Interviewer: The starting design is a nanobody against an HTH hxlR-type domain-containing protein from Flavobacteriaceae.

The target sequence is: MKELLEKKACESKLGAIDDALYAIGGKWKLKIIIALKEGNKRFNELQRALDISARMLSRELKDLELNGFVERKVYTDTPVIIEYELTDYSNSLSDILEALSSWGIKHRKKLIEERS

The starting nanobody is: EVQLVESGGGLVQAGGSLRLSCAASGSTVSDSDTGWYRQAPGKQRVVVASILRKGTIKYSNSVKGRFTISRDNAKNTVYLQMNSLKPEDTAVYYCWLAGEIARFYWGQGTQVTVSS

Folding the sequences together gives this model.
């Protein structure tokens, strides 16, 4: 009984992690979110901040919009201006971003110490 | 390369109607923010109407209730139906498009002249 419940809990956790990685995984999605925490940015500003190709950035922004984390804001005054903005839903990632950043700092420190 | 071709302009009596068309190639109107500007003689270009990729429609106050923007995704074309035309609507009308990489493209313009 206990071993079966633990196996079911592990399989459920794998499914939950799969869902999370589907929505925010890869090299760029969380970095784009971090860059937008500084404020709204135009496409070229994001491209420079992340050193990412236009094709890749376009694809990543489309995915982030579909998953509800980023909104493309269009100001149709003269001239027309397009910016990218974090949604309120993106706040649900705050603890994840903090944990990942904290772990990344510790991990880099470990690697530097091993090389010295 | 993105190209936009406007048509449907001409001379019309005040109170009349015209339908402008903007045929796009090199980009998909349904995945793009699109709209119309106009430029009266000696004036700067001003926004007339927009239809964004999510379907949001905006009009300038001077045309609300008289103009209708729409698109036909099968023909990759944006339309501006202009009713109850006034001499003040006399201008060159330009289609604009901003695709996935948020780069702006403009057509060559079509002349609309409204005589009293």
């Amino acid at each position: 009984m206990k071993e079966l419940l633990e196996k079911k809990a592990c399989e459920s956790k794998l499914g939950a992690i799969d869902d999370a990685l589907y929505a925010i995984g890869g090299k760029w999605k969380l970095k784009i979110i971090i860059a937008l925490k500084e404020g709204n940015k135009r496409f070229n500003e994001l491209q420079r901040a992340l050193d990412i190709s236009a094709r890749m950035l376009s694809r990543e922004l489309k995915d982030l919009e579909l998953n509800g984390f980023v909104e493309r804001k269009v100001y149709t005054d003269t001239p027309v201006i397009i910016e990218y903005e974090l949604t309120d839903y993106s706040n649900s990632l705050s603890d994840i971003l903090e944990a990942l950043s904290s772990w990344g700092i510790k991990h880099r420190k470990k690697l530097i110490e091993e090389r010295s | 390369e993105v190209q936009l071709v406007e048509s449907g302009g001409g001379l019309v009596q005040a109170g009349g109607s015209l339908r402008l068309s903007c045929a796009a190639s090199g980009s998909t109107v349904s995945d793009s923010d699109t709209g119309w500007y106009r430029q009266a003689p000696g004036k700067q270009r001003v926004v007339v109407a927009s239809i964004l990729r999510k379907g949001t429609i905006k009009y300038s106050n001077s045309v609300k209730g008289r103009f209708t923007i729409s698109r036909d995704n099968a023909k990759n074309t944006v339309y501006l139906q202009m009713n109850s035309l006034k001499p003040e609507d006399t201008a060159v009308y330009y289609c604009w498009l901003a695709g996935e990489i948020a780069r702006f493209y403009w057509g060559q313009g079509t002349q609309v002249t409204v005589s009293s």

How does it sit?

Designer: Its CDR loops gather around the target's strand residues Arg72, Val74 and Ile82, with CDR3 also reaching the helical residues Phe43 and Ser58. Its framework lies against a target loop carrying Thr76 and Val80. Numbering is sequential along each chain, not by an antibody scheme. Nothing here is measured in a lab: structures and outcomes alike are computed.

Interviewer: In CDR3, Ile101 rests on the target's Phe43. How does Ile101Phe stack up against the start?

Designer: Ahead in predicted binding, so it becomes the working design. The ring keeps Phe43 and adds the target's Ala54, Arg55 and Ser58, probably covering a helical surface that isoleucine cannot reach.

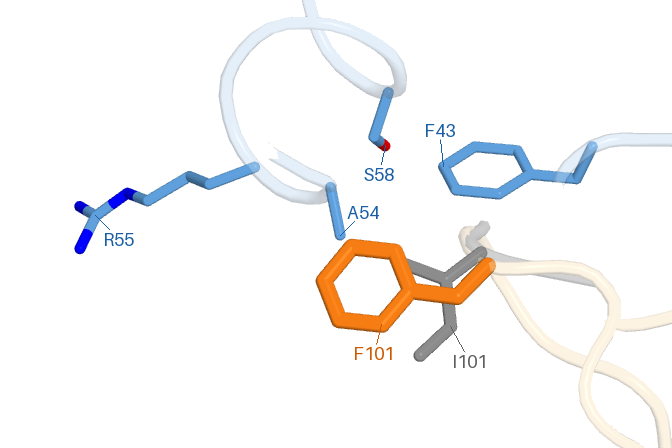
Ile101Phe, with the old side chain gray, the new one orange, and target Phe43, Ala54, Arg55 and Ser58 blue. Dashes in these pictures mark polar contacts in a single prediction; the text follows the consensus of the predictions, so the two can differ.

Interviewer: The binder's Lys58, in CDR2, now touches target Thr76, while Phe104, in CDR3, touches target Val80 and Ile82. Do Lys58Arg, Phe101Tyr and Phe104Thr together strengthen the hold?

Designer: Yes, predicted binding strengthens, and all three carry forward. Arg58 hydrogen-bonds to the target's Val74 backbone, Tyr101 keeps the ring's contacts, and Thr104 retains only Val80. Framework Tyr37 and Arg45 gain hydrogen bonds to the target loop, while Val47 loses contacts there. The loop may sit better, but no single edit can take credit.

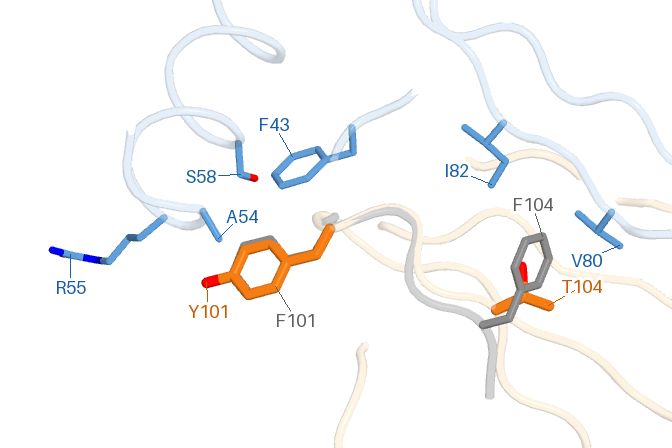
Phe101Tyr and Phe104Thr with target Phe43, Ala54, Arg55, Ser58, Val80 and Ile82.

Interviewer: Arg53, in CDR2, forms a salt bridge with target Glu65 and leans on target Arg72 despite their like charges. What happens with Arg53Val?

Designer: Predicted binding falls sharply. Valine makes no lasting target contact, so it is probably too short, and removing the like charge doesn't compensate.

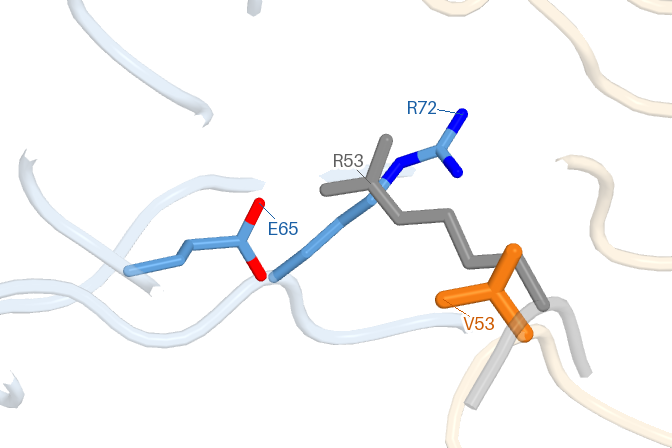
Arg53Val with target Glu65 and Arg72.

Interviewer: The binder's Arg58 bonds to the target's Val74 backbone. How does Arg58Phe compare with the working design?

Designer: Far behind in the predictions, with no reliable placement of the binder. Phenylalanine's side chain cannot donate that hydrogen bond, which may be the cause.

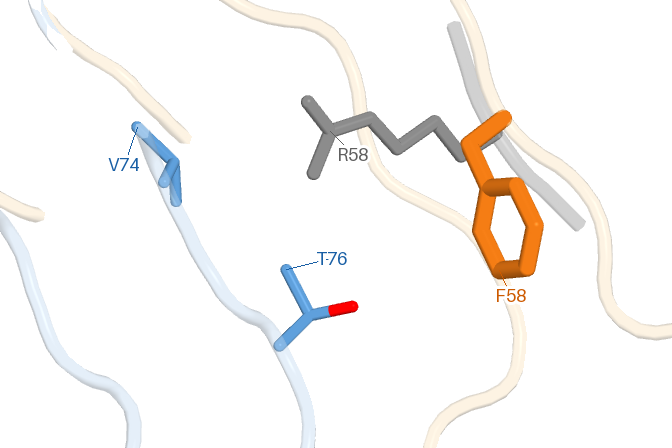
Arg58Phe with target Val74 and Thr76.

Interviewer: Thr104 touches the target's Val80. Does Thr104Arg tighten the hold?

Designer: No, binding is predicted to be much weaker, and the binder's position becomes uncertain. A long, charged side chain may fit poorly beside that nonpolar valine.

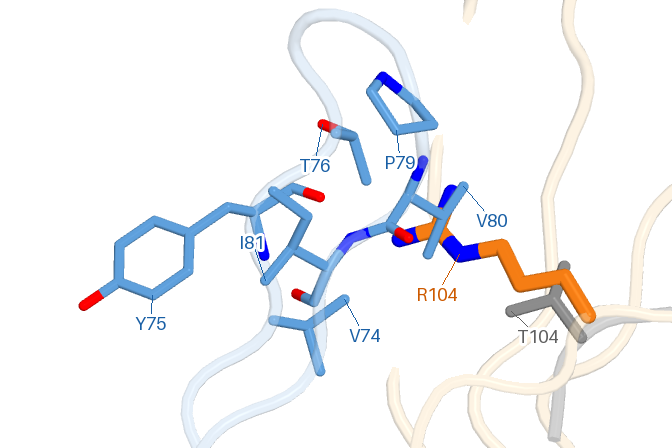
Thr104Arg laid onto the working design's pose, near target Thr76, Pro79 and Val80.

Interviewer: Suppose the edit at that Val80 contact is Thr104Tyr. What happens to binding?

Designer: It drops steeply in the predictions. Tyrosine touches target Pro79 and Val80, but the binder's Tyr37 loses target Thr76, and its Trp106 loses Val80. Despite some new contacts elsewhere, bulk here seems to disturb how neighboring residues meet the loop.

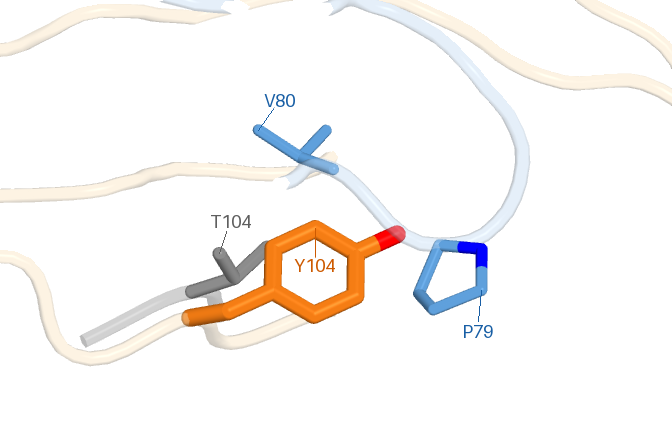
Thr104Tyr with target Pro79 and Val80.

Interviewer: Tyr101 covers the target's Phe43, Ala54, Arg55 and Ser58. Where does going back with Tyr101Phe leave the candidate?

Designer: Roughly level in predicted binding, so tyrosine stays. Both rings touch the same residues, suggesting that the hydroxyl adds little and the earlier combined gain comes from Lys58Arg, Phe104Thr or both.

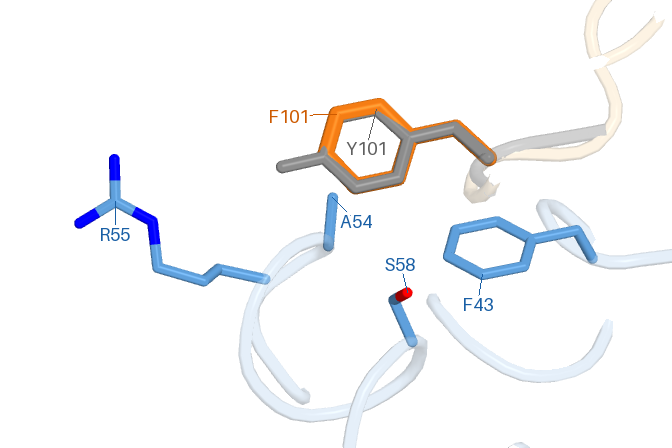
Tyr101Phe with target Phe43, Ala54, Arg55 and Ser58.

Interviewer: Does Tyr101Trp improve the grip on that same patch?

Designer: No, modelled binding weakens. Tryptophan keeps target Phe43 and Ala54 but loses Arg55 and Ser58. Its wider ring system probably cannot lie the same way against the helix.

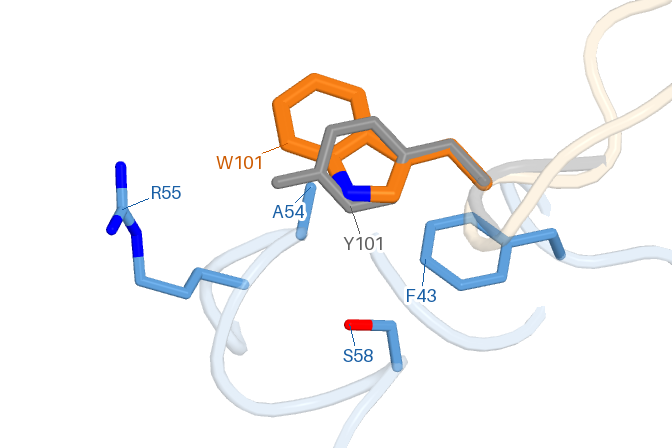
Tyr101Trp with target Phe43, Ala54, Arg55 and Ser58.

Interviewer: And what happens if Tyr101Val replaces the ring on that patch?

Designer: Expected binding decreases greatly. Valine touches only target Phe43, as the original isoleucine does. Short, branched side chains apparently cannot span this surface.

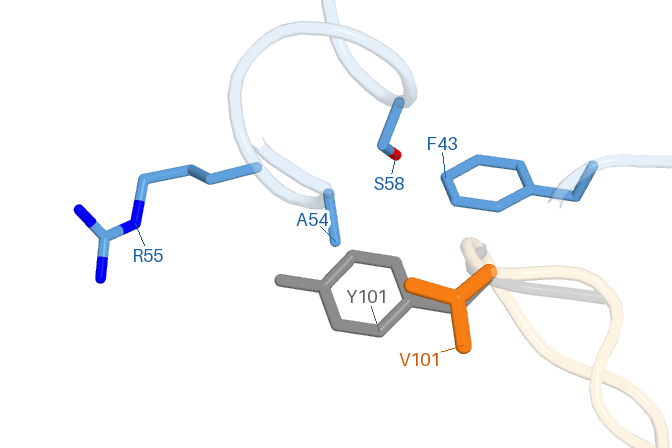
Tyr101Val with target Phe43, Ala54, Arg55 and Ser58.

Interviewer: In CDR3, the backbone of Ala98 hydrogen-bonds to target Arg72. How does Ala98Glu measure up?

Designer: Far behind the working design in predicted binding, with no dependable pose to inspect. An acid might seem to suit a nearby arginine, but there may be too little room for it.

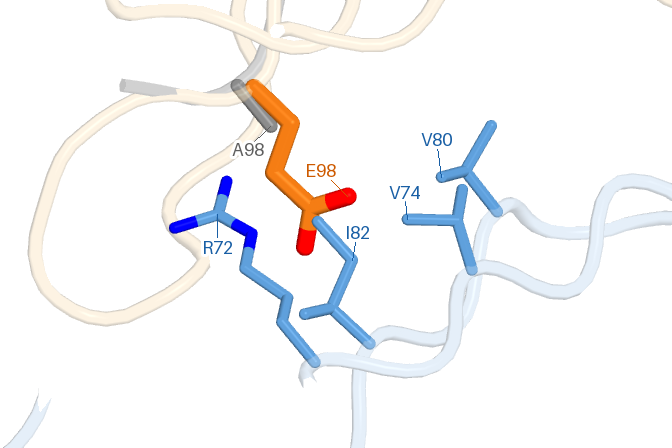
Ala98Glu laid onto the working design's pose, near target Arg72, Val74, Val80 and Ile82.

Interviewer: Asp33, in CDR1, pairs with target Arg72 and touches Val74. In CDR3, Glu100 bonds to target Ser58 and Lys62, and Ala102 touches target Ile82. Do Asp33Gln, Glu100Leu and Ala102Trp strengthen binding?

Designer: No, it is predicted to weaken severely, and no trustworthy arrangement emerges. Removing the acids from two salt bridges while adding bulk could explain that, though the effects can't be separated.

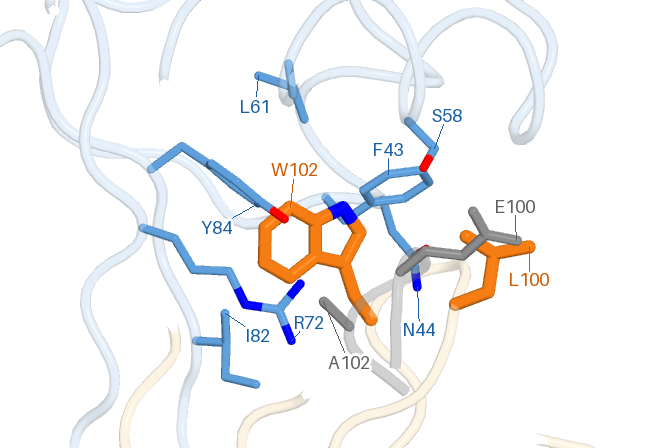
Ala102Trp and Glu100Leu laid onto the working design's pose, near target Phe43, Ser58, Arg72, Ile82 and Tyr84.

Interviewer: The next candidate changes those same acids plus Leu52, which rests on target Val74 from CDR2. What happens with Asp33Glu, Leu52Tyr and Glu100Phe?

Designer: Computed binding falls a long way, again without a reliable pose. Phenylalanine cannot form the salt bridge to target Lys62, and the other two edits may crowd the strand. Any of them could be responsible.

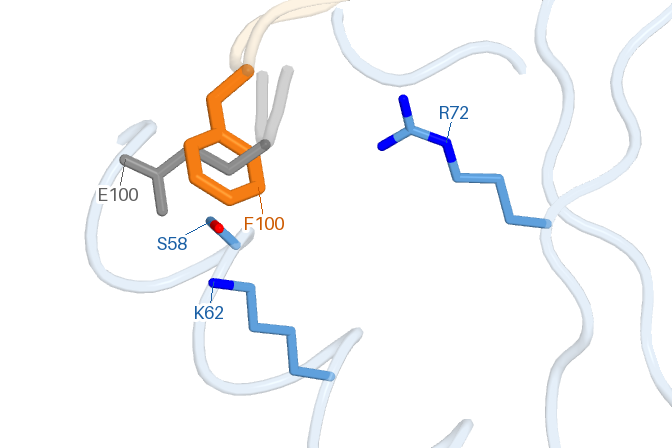
Glu100Phe laid onto the working design's pose, near target Ser58, Lys62 and Arg72.

Interviewer: The backbone of Gly99 bonds to target Arg72, while its CDR3 neighbors Glu100 and Tyr101 meet the helix around target Ser58. How do Gly99Asp, Glu100Asp and Tyr101Met stack up together?

Designer: About level in predicted binding, so the working design stands. Asp99 keeps the backbone bond, Asp100 keeps the Lys62 salt bridge, and Met101 reaches target Phe43, Ala54 and Arg55. In this combination, a long, flexible side chain seems able to stand in for the ring.

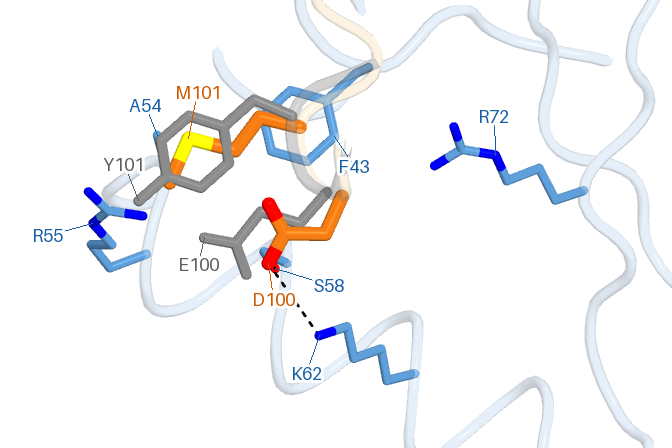
Tyr101Met and Glu100Asp with target Phe43, Ala54, Arg55, Ser58, Lys62 and Arg72.

Interviewer: Back to Ala98 and its backbone bond to target Arg72. Does Ala98Ile give a firmer hold?

Designer: No, the predicted hold is far weaker. Isoleucine reaches target Val80 and Ile82, but both it and the binder's Gly99 lose their backbone bonds to Arg72. The larger side chain probably displaces this stretch of CDR3, which would fit the glutamate result too.

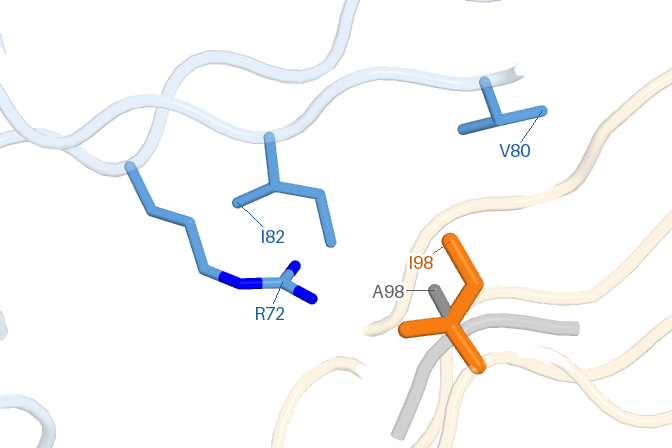
Ala98Ile with target Arg72, Val80 and Ile82.

Interviewer: Gly99 meets target Arg72, Tyr101 the helical patch, and Ala102 target Ile82. What follows from Gly99Ala, Tyr101Met and Ala102Pro?

Designer: A large decrease in predicted binding. Ala99 keeps the backbone bond and Pro102 touches target Phe43 and Ile82, but Met101 reaches only Ala54. Since methionine is tolerated in the other combination, rigid proline may be reshaping the loop, though nothing isolates it.

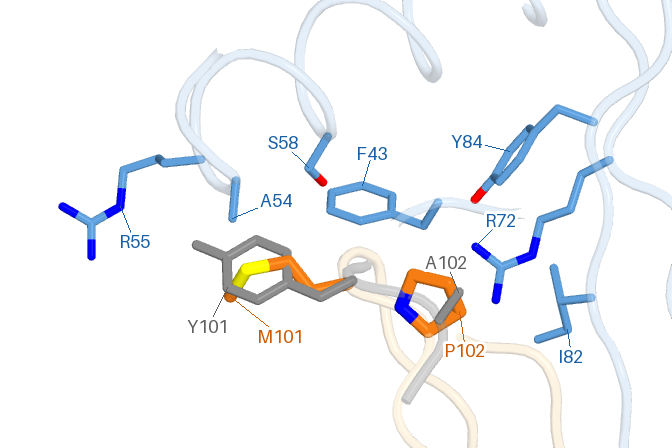
Tyr101Met and Ala102Pro with target residues including Phe43, Ala54 and Ile82.

Interviewer: With Ala102 resting on target Ile82, how does Ala102Asp alone compare with the working design?

Designer: Ahead in predicted binding, and it is kept. Aspartate forms a salt bridge with target Arg72, hydrogen-bonds to Tyr84, and nestles against Phe43, Ile82 and Tyr84. These gains apparently outweigh losses elsewhere, including the bridge from binder Arg53 to target Glu65.

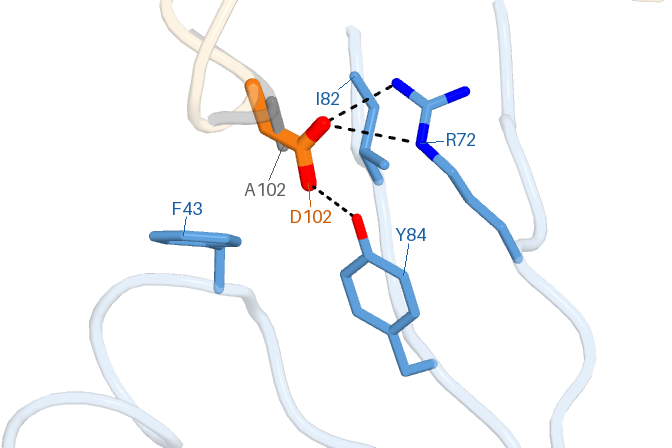
Ala102Asp with target Phe43, Arg72, Ile82 and Tyr84.

Interviewer: Which design is best overall?

Designer: That one, carrying Lys58Arg, Ile101Tyr, Ala102Asp and Phe104Thr. It is predicted to bind far better than the start, with a confidently modelled interface.

Its sequence is: EVQLVESGGGLVQAGGSLRLSCAASGSTVSDSDTGWYRQAPGKQRVVVASILRKGTIRYSNSVKGRFTISRDNAKNTVYLQMNSLKPEDTAVYYCWLAGEYDRTYWGQGTQVTVSS

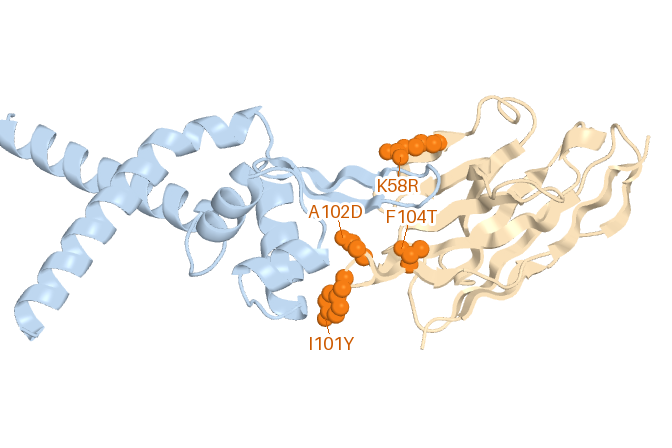
The final complex, with the target pale blue, the binder pale orange, and side chains that differ from the start as orange spheres.

Interviewer: So what does this target want from a binder?

Designer: The predictions favor acids around the target's Arg72, supplied by binder Asp33 and Asp102. At binder position 101, they favor tyrosine or phenylalanine spanning target Phe43 and the helix from Ala54 to Ser58, with methionine tolerated in one combination. They also favor arginine at binder positions 53 and 58, probably for reach and for a bond to the target's Val74 backbone, respectively. The binder's Leu52 covers that valine, while its Tyr37, Arg45, Val47 and Trp96 hold the target loop through packing and hydrogen bonds.

On the binder, the predictions favor keeping Ala98 and Thr104 small, and avoiding valine or tryptophan at 101. Combinations that remove the acid at 100 or put proline at 102 also fare badly, though the blame there is uncertain. Extra nonpolar contact appears to be a poor trade when it costs the backbone hydrogen bonds that position the binder.